# Shaping an antibody interface for a Variovorax monooxygenase

The starting design is an antibody Fv that sits across helices, loops and a strand of antibiotic biosynthesis monooxygenase from Variovorax. Structures and outcomes here are computed, not measured, with each effect judged by how a predicted interface rates.

Target: MIIVTGHAIAREGADEAMQKLAVEHVLRSRAEPGCVSHEVCRDVQQPQRFVFVERWRDMAALQAHFQVEASRQFAKSMAQLSDGRPEMAIYQAEAVKLA

Starting design: VH: QVQLVQSGAEVKKPGASVKVSCKASGYTIDDYPLNWVRQAPGQGLEWMGWILQKHDAKNYAQKVQGRVTMTADTSTSTAYMDLRSLRSDDTAVYYCARLGVPGFIGMVYGKDVWGQGTTVTVSS VL: DIVMTQTPLSLSVTPGQPASISCKSSQSLLRTGGGNQLYWYLQKPGQPPQLLIYENSPADSGVPDRFSGSGSGTDFTLKISRVEAEDVGIYYCMQGRSGPRTFGQGTKVEIK

Co-folded model of the target and the binder:
Amino acid sequence: MIIVTGHAIAREGADEAMQKLAVEHVLRSRAEPGCVSHEVCRDVQQPQRFVFVERWRDMAALQAHFQVEASRQFAKSMAQLSDGRPEMAIYQAEAVKLA
Amino acid sequence: QVQLVQSGAEVKKPGASVKVSCKASGYTIDDYPLNWVRQAPGQGLEWMGWILQKHDAKNYAQKVQGRVTMTADTSTSTAYMDLRSLRSDDTAVYYCARLGVPGFIGMVYGKDVWGQGTTVTVSS
Amino acid sequence: DIVMTQTPLSLSVTPGQPASISCKSSQSLLRTGGGNQLYWYLQKPGQPPQLLIYENSPADSGVPDRFSGSGSGTDFTLKISRVEAEDVGIYYCMQGRSGPRTFGQGTKVEIK
């Protein structure tokens, strides 16, 4: 399983736009093949900070996601609305069962 | 070839308004944030605000808040900065600028493009 | 707002000699996972500002390699290893880390 974490800080005057685009991106991404989950949250201690948590079946699914035109446009729009550089990290992970 | 071309010099009286235009060629004006920066005679650069109208995103510097409106018209590829209630200390060269935008890991969206500047003189 | 402080405000340099300009920010410009959000501009006489150094990295192609940025966090330096006549103008640092973009006061560089 592939886990993606990302965050971006909205420029002053851009948080409503970032929220709208983020929600549209999440809903669109959830319908893609190999998307296990895709979520966006606002950081309660830093409300201008948007946090993404994504789970993808495998790296091929994530790479296909990066090639979707709407996702490429979303990445550009997020950068333009961000205060500074947006961040992303990609992990290979396996769920751990308790008991 | 990417360019920003601004309207010509303006002479205004205190209390009047000025509207500076900024026409983009070589790219779609509303694909990148557009910044406005001014420079009073013999002074440094002062950021005035930015707009990305297709996302209804903008912010104005506190010093000009309430007196400035920034807009963009995608059909003519032209942005406007309208400054009202002019004072003598608004005398400056006004620049429009597309500043490069850092993206995810090593990405940069666009490079800096500055207009030639528009001299606005406010005198009694 | 982040305050940017440049020193010196004026330099008079013999052609071929080095020059160094300091820029200090009131807050760290370093982002986690990103570079320092610090930019250097040159404004030549009668021209708009032009970007020299992006994110305080070495100059890109198209900018002479005699220009370099160094430092991190709150303390930054622009170095010109050998000043030429075309380098005359006012140098500004700008922060892109947080809030409104803010500039230093400018450093005027002249040739003796």
């Amino acid at each position: 399983m592939i886990i993606v974490t990302g965050h971006a800080i909205a420029r002053e005057g851009a948080d409503e736009a970032m929220q709208k685009l983020a929600v549209e991106h999440v809903l669109r991404s959830r319908a893609e093949p190999g998307c296990v989950s895709h979520e966006v949250c606002r950081d309660v201690q830093q409300p201008q900070r948007f946090v993404f948590v994504e789970r993808w079946r495998d790296m091929a699914a994530l790479q296909a996601h990066f090639q979707v035109e709407a996702s490429r446009q979303f990445a550009k729009s997020m950068a333009q609305l961000s205060d500074g550089r947006p961040e992303m990290a990609i992990y290979q992970a396996e769920a751990v069962k308790l008991a | 070839q990417v360019q920003l071309v601004q309207s010509g010099a303006e002479v205004k009286k205190p209390g009047a308004s000025v509207k500076v235009s900024c026409k983009a060629s070589g790219y779609t004006i509303d694909d990148y944030p557009l910044n406005w920066v001014r420079q009073a005679p013999g002074q440094g650069l002062e950021w005035m605000g930015w707009i990305l109208q297709k996302h209804d995103a903008k912010n104005y510097a506190q010093k000009v808040q309430g007196r400035v409106t920034m807009t963009a018209d995608t059909s003519t590829s032209t942005a406007y900065m309208d400054l009202r209630s002019l004072r003598s200390d608004d005398t400056a060269v006004y620049y429009c600028a597309r500043l490069g935008v850092p993206g995810f890991i090593g990405m940069v969206y666009g490079k800096d493009v500055w207009g030639q500047g528009t001299t606005v003189t406010v005198s009694s | 707002d982040i305050v940017m402080t440049q020193t010196p405000l004026s330099l008079s340099v013999t052609p071929g000699q080095p020059a160094s300009i300091s820029c200090k920010s009131s807050q760290s410009l370093l982002r986690t996972g990103g570079g320092n959000q610090l930019y250097w501009y040159l404004q030549k006489p009668g021209q708009p500002p032009q970007l020299l150094i992006y994110e305080n990295s070495p100059a890109d192609s198209g900018v002479p390699d005699r220009f370099s940025g160094s430092g991190s966090g709150t303390d930054f330096t622009l170095k010109i290893s050998r000043v030429e006549a075309e380098d005359v103008g006012i140098y500004y640092c700008m922060q892109g880390r947080s809030g409104p973009r803010t500039f230093g006061q400018g450093t005027k560089v002249e040739i003796k």

Numbering is sequential along each chain. Heavy-chain CDR-H1 and CDR-H3 rest on the target helix bearing K76, A79 and Q80, with CDR-H3 extending to target P86, E87 and M88. CDR-H2 meets the target loop from R11 to A14, while the light chain faces target D83, G84 and R85. Each step mutates the current lead, the best design so far.

## Step 1: heavy-chain N59D and light-chain S98A

What follows from adding an acid to CDR-H2 and removing a CDR-L3 hydroxyl?

Prediction: The pair ranks lower and is dropped. Heavy-chain N59 lies against target E12, and light-chain S98 grazes target D83, but the variant cannot be placed reliably. Repulsion between the new aspartate and E12 is plausible, though neither mutation is tested alone.

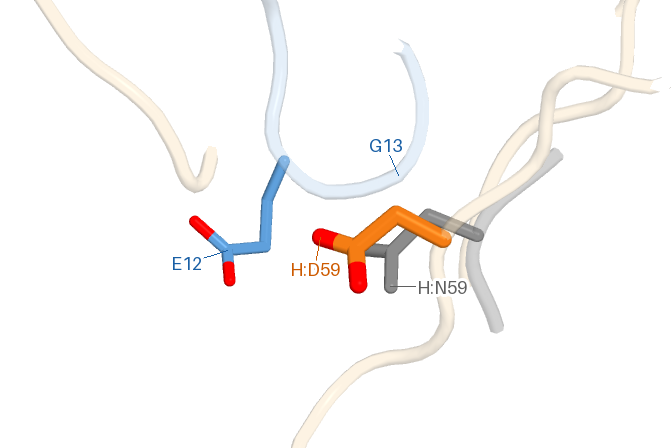
Heavy-chain N59D near target E12 and G13, with the old side chain gray, the new one orange and target residues blue. Each close-up shows one of several predicted models, with close polar atoms joined by dashes; the text follows the consensus of the predictions, so the two can differ.

## Step 2: heavy-chain F104L

How does leucine compare with phenylalanine in CDR-H3?

Prediction: The modelled interface improves, making this the current lead. Phenylalanine packs against target A75, P86, E87 and M88, and leucine keeps all but A75. Heavy-chain H55 also loses touch with target L81. The contacts do not explain the gain, but a smaller, flexible hydrophobe may fit more comfortably.

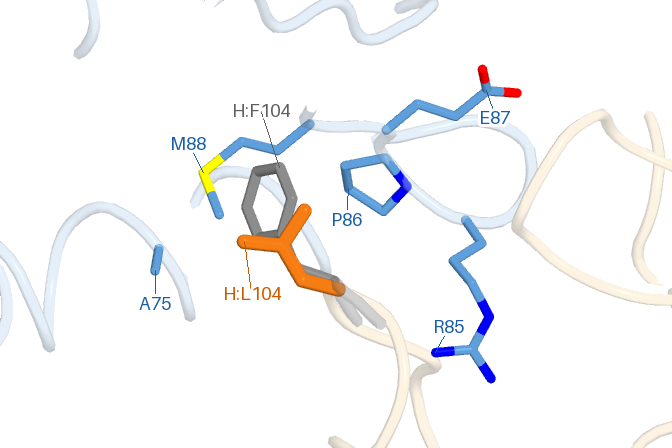
Heavy-chain F104L with target A75 and R85 through M88.

## Step 3: light-chain Q37Y

What does an aromatic ring do at this CDR-L1 position?

Prediction: The variant is a poorer predicted binder and is set aside. Both glutamine and tyrosine lie against target G84, but light-chain R31 now approaches target R85. That pairing of positive charges may matter more than the ring itself.

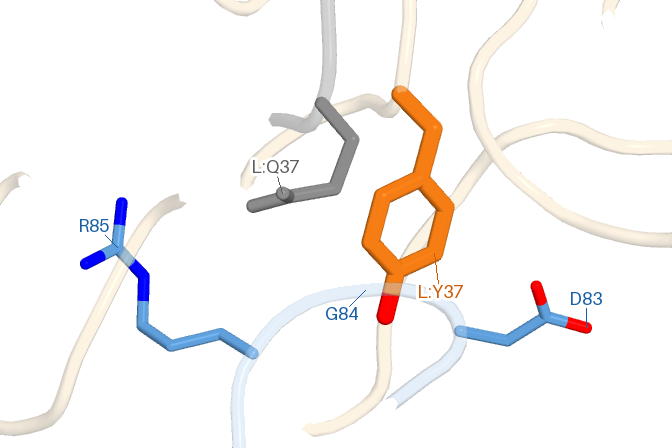
Light-chain Q37Y beside target D83, G84 and R85.

## Step 4: heavy-chain V101I and light-chain Y54N

What happens when a CDR-H3 residue grows and a framework residue shrinks?

Prediction: A large predicted loss rules out the pair. Heavy-chain V101 sits against target A79 and Q80, and light-chain Y54 only brushes target R85. No dependable pose emerges afterward. Isoleucine could crowd the helix, or the tyrosine could be supporting nearby loops.

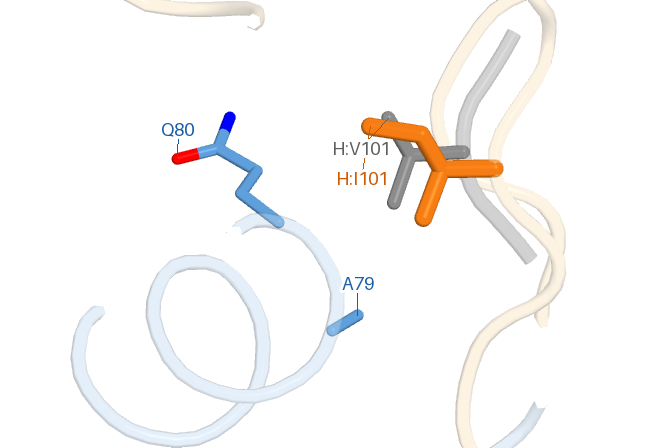
Heavy-chain V101I facing target A79 and Q80.

## Step 5: heavy-chain Y32R

How does arginine fare in place of this CDR-H1 tyrosine?

Prediction: It ranks far lower, and tyrosine stays. The ring packs against target K76, whereas the arginine variant has no convincing placement. Swapping a flat packing surface for a positive charge beside a lysine probably accounts for this.

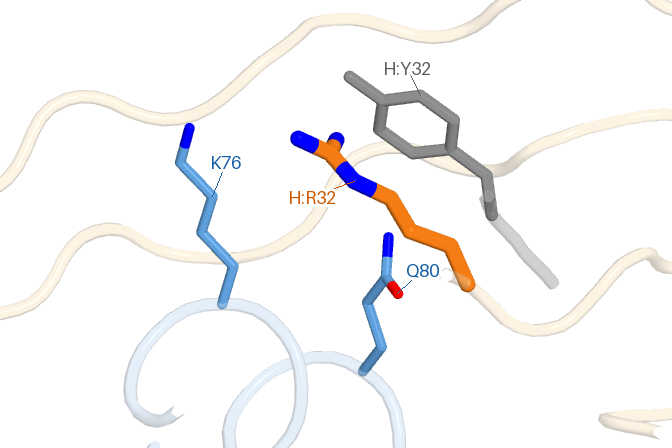
Heavy-chain Y32R near target K76 and Q80.

## Step 6: heavy-chain Y109G

What is the effect of removing this CDR-H3 side chain?

Prediction: The modelled interface deteriorates sharply, so the lead stands. Tyrosine covers target K76 and A79, and with glycine the pose becomes uncertain. Glycine offers no replacement surface and may also loosen the loop.

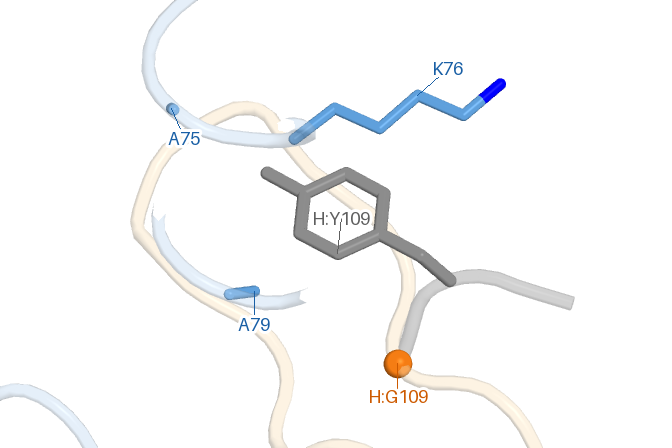
Heavy-chain Y109G beside target A75, K76 and A79.

## Step 7: heavy-chain V101T and light-chain R31D

What comes of a CDR-H3 hydroxyl combined with a CDR-L1 charge reversal?

Prediction: This is a better predicted binder and becomes the current lead. Threonine, similar in shape to valine, keeps the packing against target A79 and Q80. Light-chain R31 hydrogen-bonds to the backbone of target D83 and touches G84; aspartate instead lies against target R85 and forms a salt bridge with it. Heavy-chain P102 loses its contact with R85. Charge matching is an appealing explanation, but the two mutations share the credit.

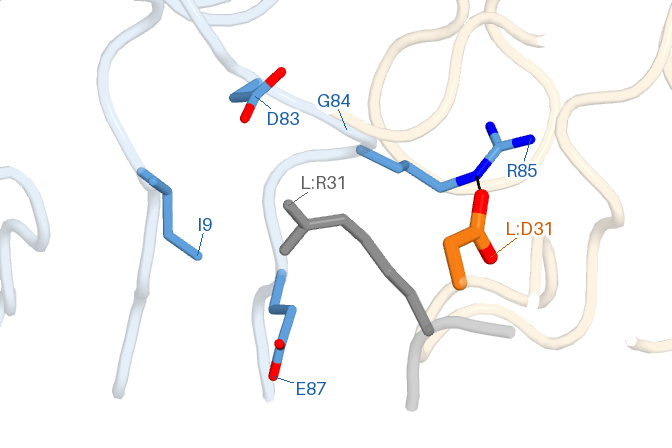
Light-chain R31D with target I9, D83, G84, R85 and E87.

## Step 8: heavy-chain G103D and light-chain D60F

How do an acid in CDR-H3 and an aromatic ring in CDR-L2 combine?

Prediction: The pair ranks much lower and is discarded. Heavy-chain G103 makes a backbone hydrogen bond to target R85, while light-chain D60 has no consistent target partner. The variant lacks a reliable pose. The glycine is the likelier sensitive site, though this step cannot separate the two.

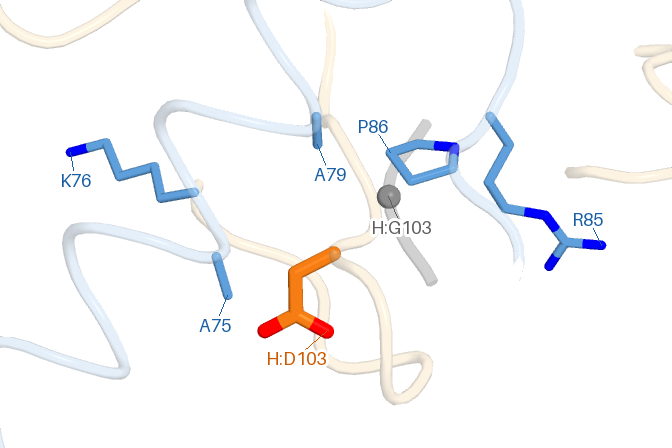
Heavy-chain G103D among target A75, K76, A79, R85 and P86.

## Step 9: light-chain R97L

What does trading charge for a hydrophobe do in CDR-L3?

Prediction: The ranking is essentially unchanged, and the lead keeps arginine. Either residue only skims target D83 and G84. Heavy-chain P102 regains target R85 and light-chain Q37 meets target G84, while light-chain D31 loses its packing and salt bridge with R85. These changes may offset one another, suggesting that this bridge is not indispensable.

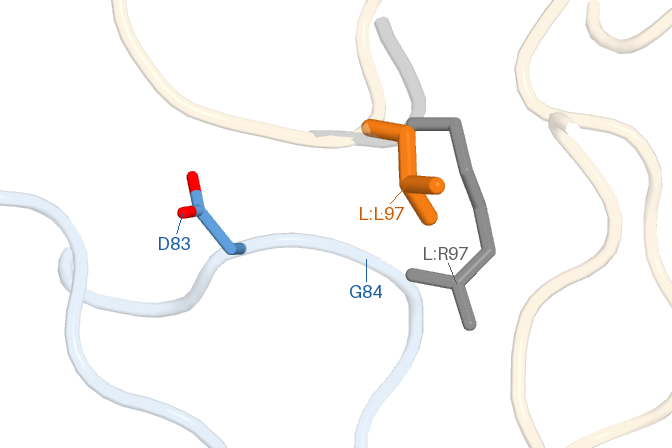
Light-chain R97L near target D83 and G84.

## Step 10: heavy-chain G103D

What does this aspartate do on its own?

Prediction: It brings a large predicted loss, and glycine stays. The model again cannot settle on a pose, so this mutation suffices to explain step 8. Although an acid might seem to suit target R85, the backbone hydrogen bond to that residue may depend on glycine's small size or flexibility.

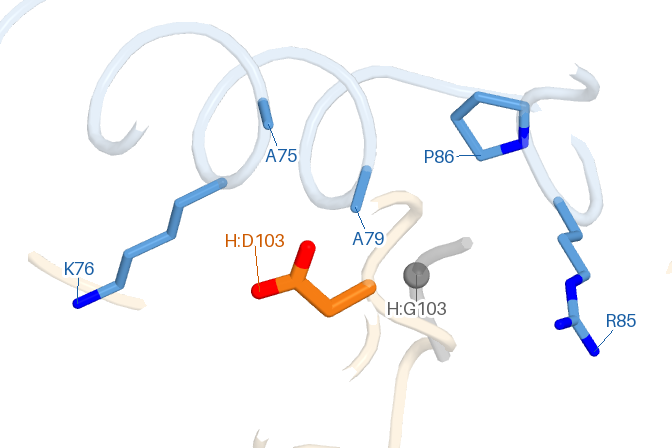
Heavy-chain G103D alone, with target A75, K76, A79, R85 and P86.

## Step 11: heavy-chain A57Y

How does a large ring behave at this CDR-H2 position?

Prediction: The design is a far poorer predicted binder and is not kept. Alanine touches target A14. Tyrosine reaches target G13, A14 and L81 and hydrogen-bonds to the E12 backbone, but the pose shifts: heavy-chain W50 loses target A14, and heavy-chain N59 loses target E12. The added bulk seems to win contacts by displacing its neighbors.

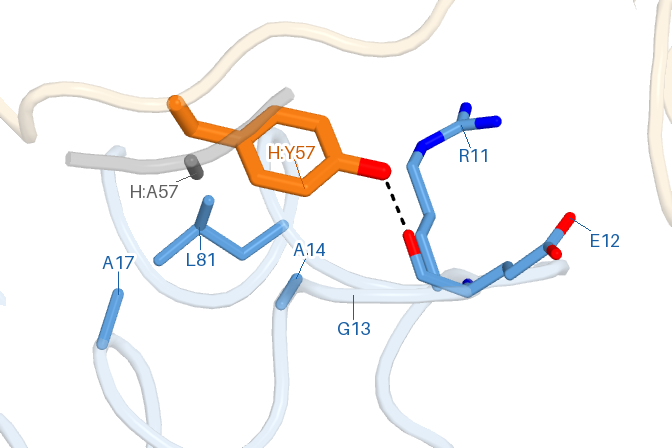
Heavy-chain A57Y with target R11 through A14, A17 and L81.

## Step 12: heavy-chain Y109D

How does an acid compare with tyrosine here?

Prediction: The variant ranks far lower, leaving the lead unchanged. Aspartate could in principle pair with target K76, yet no trustworthy pose results. Together with the glycine result, this suggests that the ring's packing against target K76 and A79 is what counts.

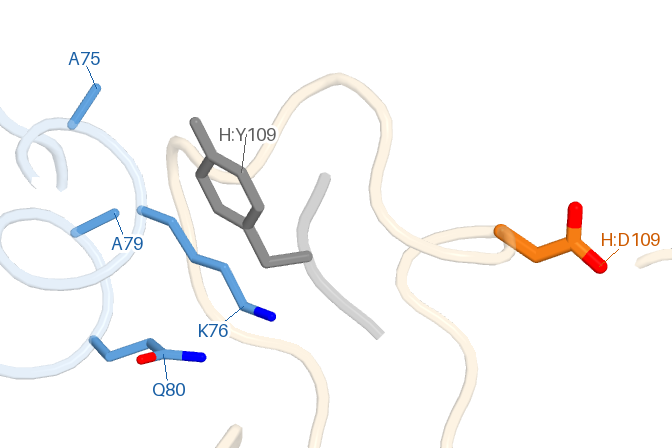
Heavy-chain Y109D, laid onto the earlier design's pose, near target A75, K76, A79 and Q80.

## Step 13: heavy-chain A57Q

What about a flexible polar side chain in place of this alanine?

Prediction: The modelled interface deteriorates greatly, and alanine remains. Its snug contact with target A14 gives way to an uncertain placement. Glutamine and tyrosine differ chemically but both exceed alanine in size, which points to limited room.

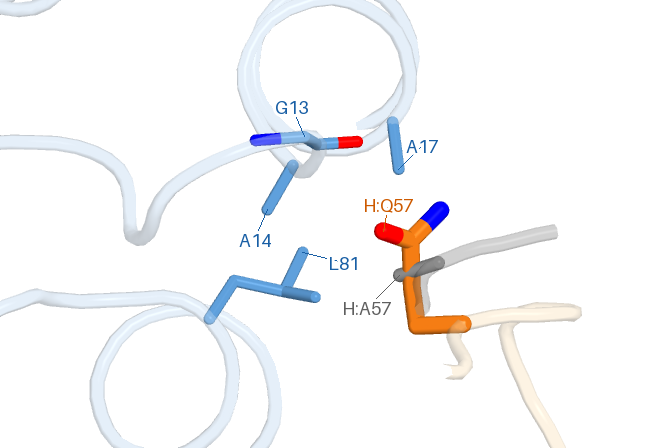
Heavy-chain A57Q near target G13, A14, A17 and L81.

## Step 14: light-chain R97L and G99R

What happens when arginine moves along CDR-L3?

Prediction: The result is a large predicted loss, and neither mutation is kept. Light-chain L97 still only grazes target D83 and G84. Light-chain R99 replaces glycine's backbone hydrogen bond to D83 with salt bridges to target E12 and D83. Heavy-chain H55 gains packing against target S77, and light-chain D31 loses its bridge to target R85. Since R97L alone is neutral and also loses that bridge, G99R is the likely cause, perhaps by distorting the loop.

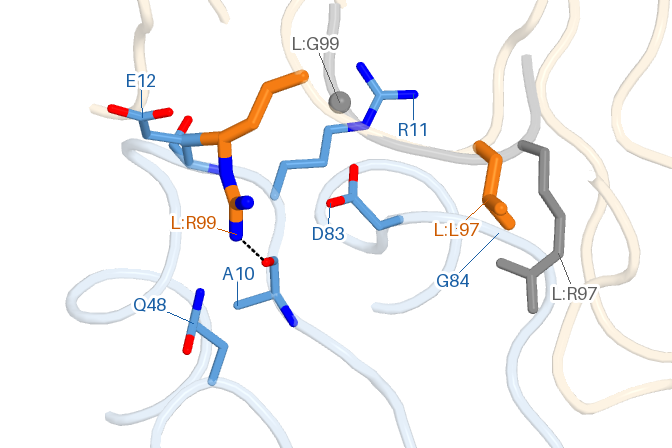
Light-chain G99R and R97L with target A10, R11, E12, Q48, D83 and G84.

## Step 15: heavy-chain I105K

What does replacing a CDR-H3 hydrophobe with lysine do?

Prediction: The variant ranks higher and becomes the current lead. Neither residue makes steady contact with the target, so contacts cannot explain the gain. An indirect effect on loop shape is possible.

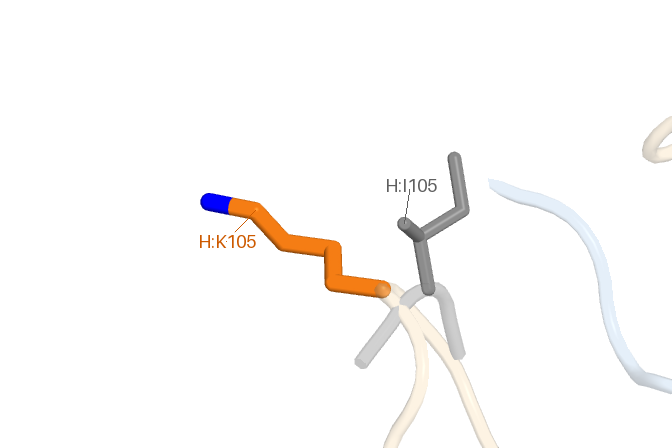
Heavy-chain I105K, with no target residue close enough to be drawn.

## Step 16: light-chain Q37Y

How does this tyrosine fare in the current lead?

Prediction: It ranks about level and is not adopted. Glutamine just brushes target R85, whereas tyrosine packs against G84 and R85 and hydrogen-bonds to the R85 backbone. Heavy-chain P102 regains R85, but light-chain S98 trades its hydrogen bond to target D83 for simple packing. The loss in step 3 may be absent because light-chain R31 is now aspartate, though other residues also differ.

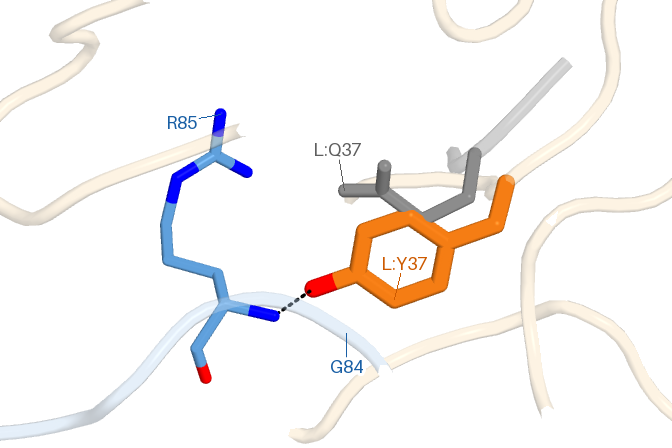
Light-chain Q37Y beside target G84 and R85.

## The resulting design

The best design comes from step 15 and carries heavy-chain V101T, F104L and I105K with light-chain R31D. It ranks far above the start, and its predicted interface is moderately confident.

Final design: VH: QVQLVQSGAEVKKPGASVKVSCKASGYTIDDYPLNWVRQAPGQGLEWMGWILQKHDAKNYAQKVQGRVTMTADTSTSTAYMDLRSLRSDDTAVYYCARLGTPGLKGMVYGKDVWGQGTTVTVSS VL: DIVMTQTPLSLSVTPGQPASISCKSSQSLLDTGGGNQLYWYLQKPGQPPQLLIYENSPADSGVPDRFSGSGSGTDFTLKISRVEAEDVGIYYCMQGRSGPRTFGQGTKVEIK

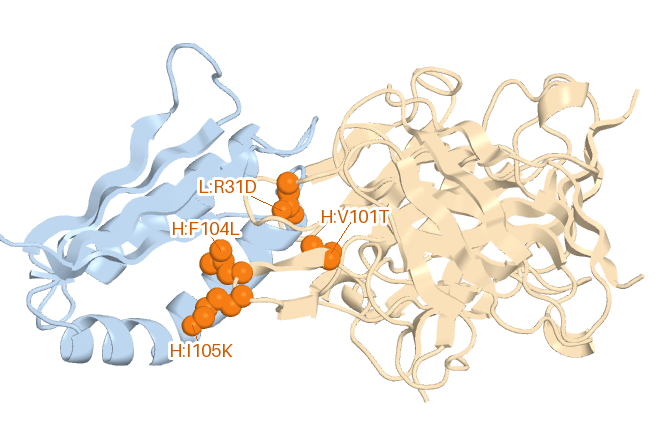
The whole final complex, with the target pale blue, the binder pale orange and side chains that differ from the start as orange spheres.

## What this target wants

Along the target helix, the predictions favor aromatic packing from heavy-chain Y32 and Y109 against K76, and compact heavy-chain T101 against A79 and Q80. They prefer leucine to phenylalanine at heavy-chain 104, facing target P86 to M88, and lysine to isoleucine at the noncontacting heavy-chain 105.

Around target R85, the favored design supplies acids through light-chain D31 and E55. Light-chain S98 and G99 hydrogen-bond to target D83, and light-chain T32 to target E87.

The predictions favor keeping heavy-chain A57, heavy-chain G103 and probably light-chain G99 small. They argue against replacing either helix-facing tyrosine and, more tentatively, against introducing like charges beside target E12, K76 or R85. Extra contacts are no guarantee of a predicted gain, especially when they displace existing ones.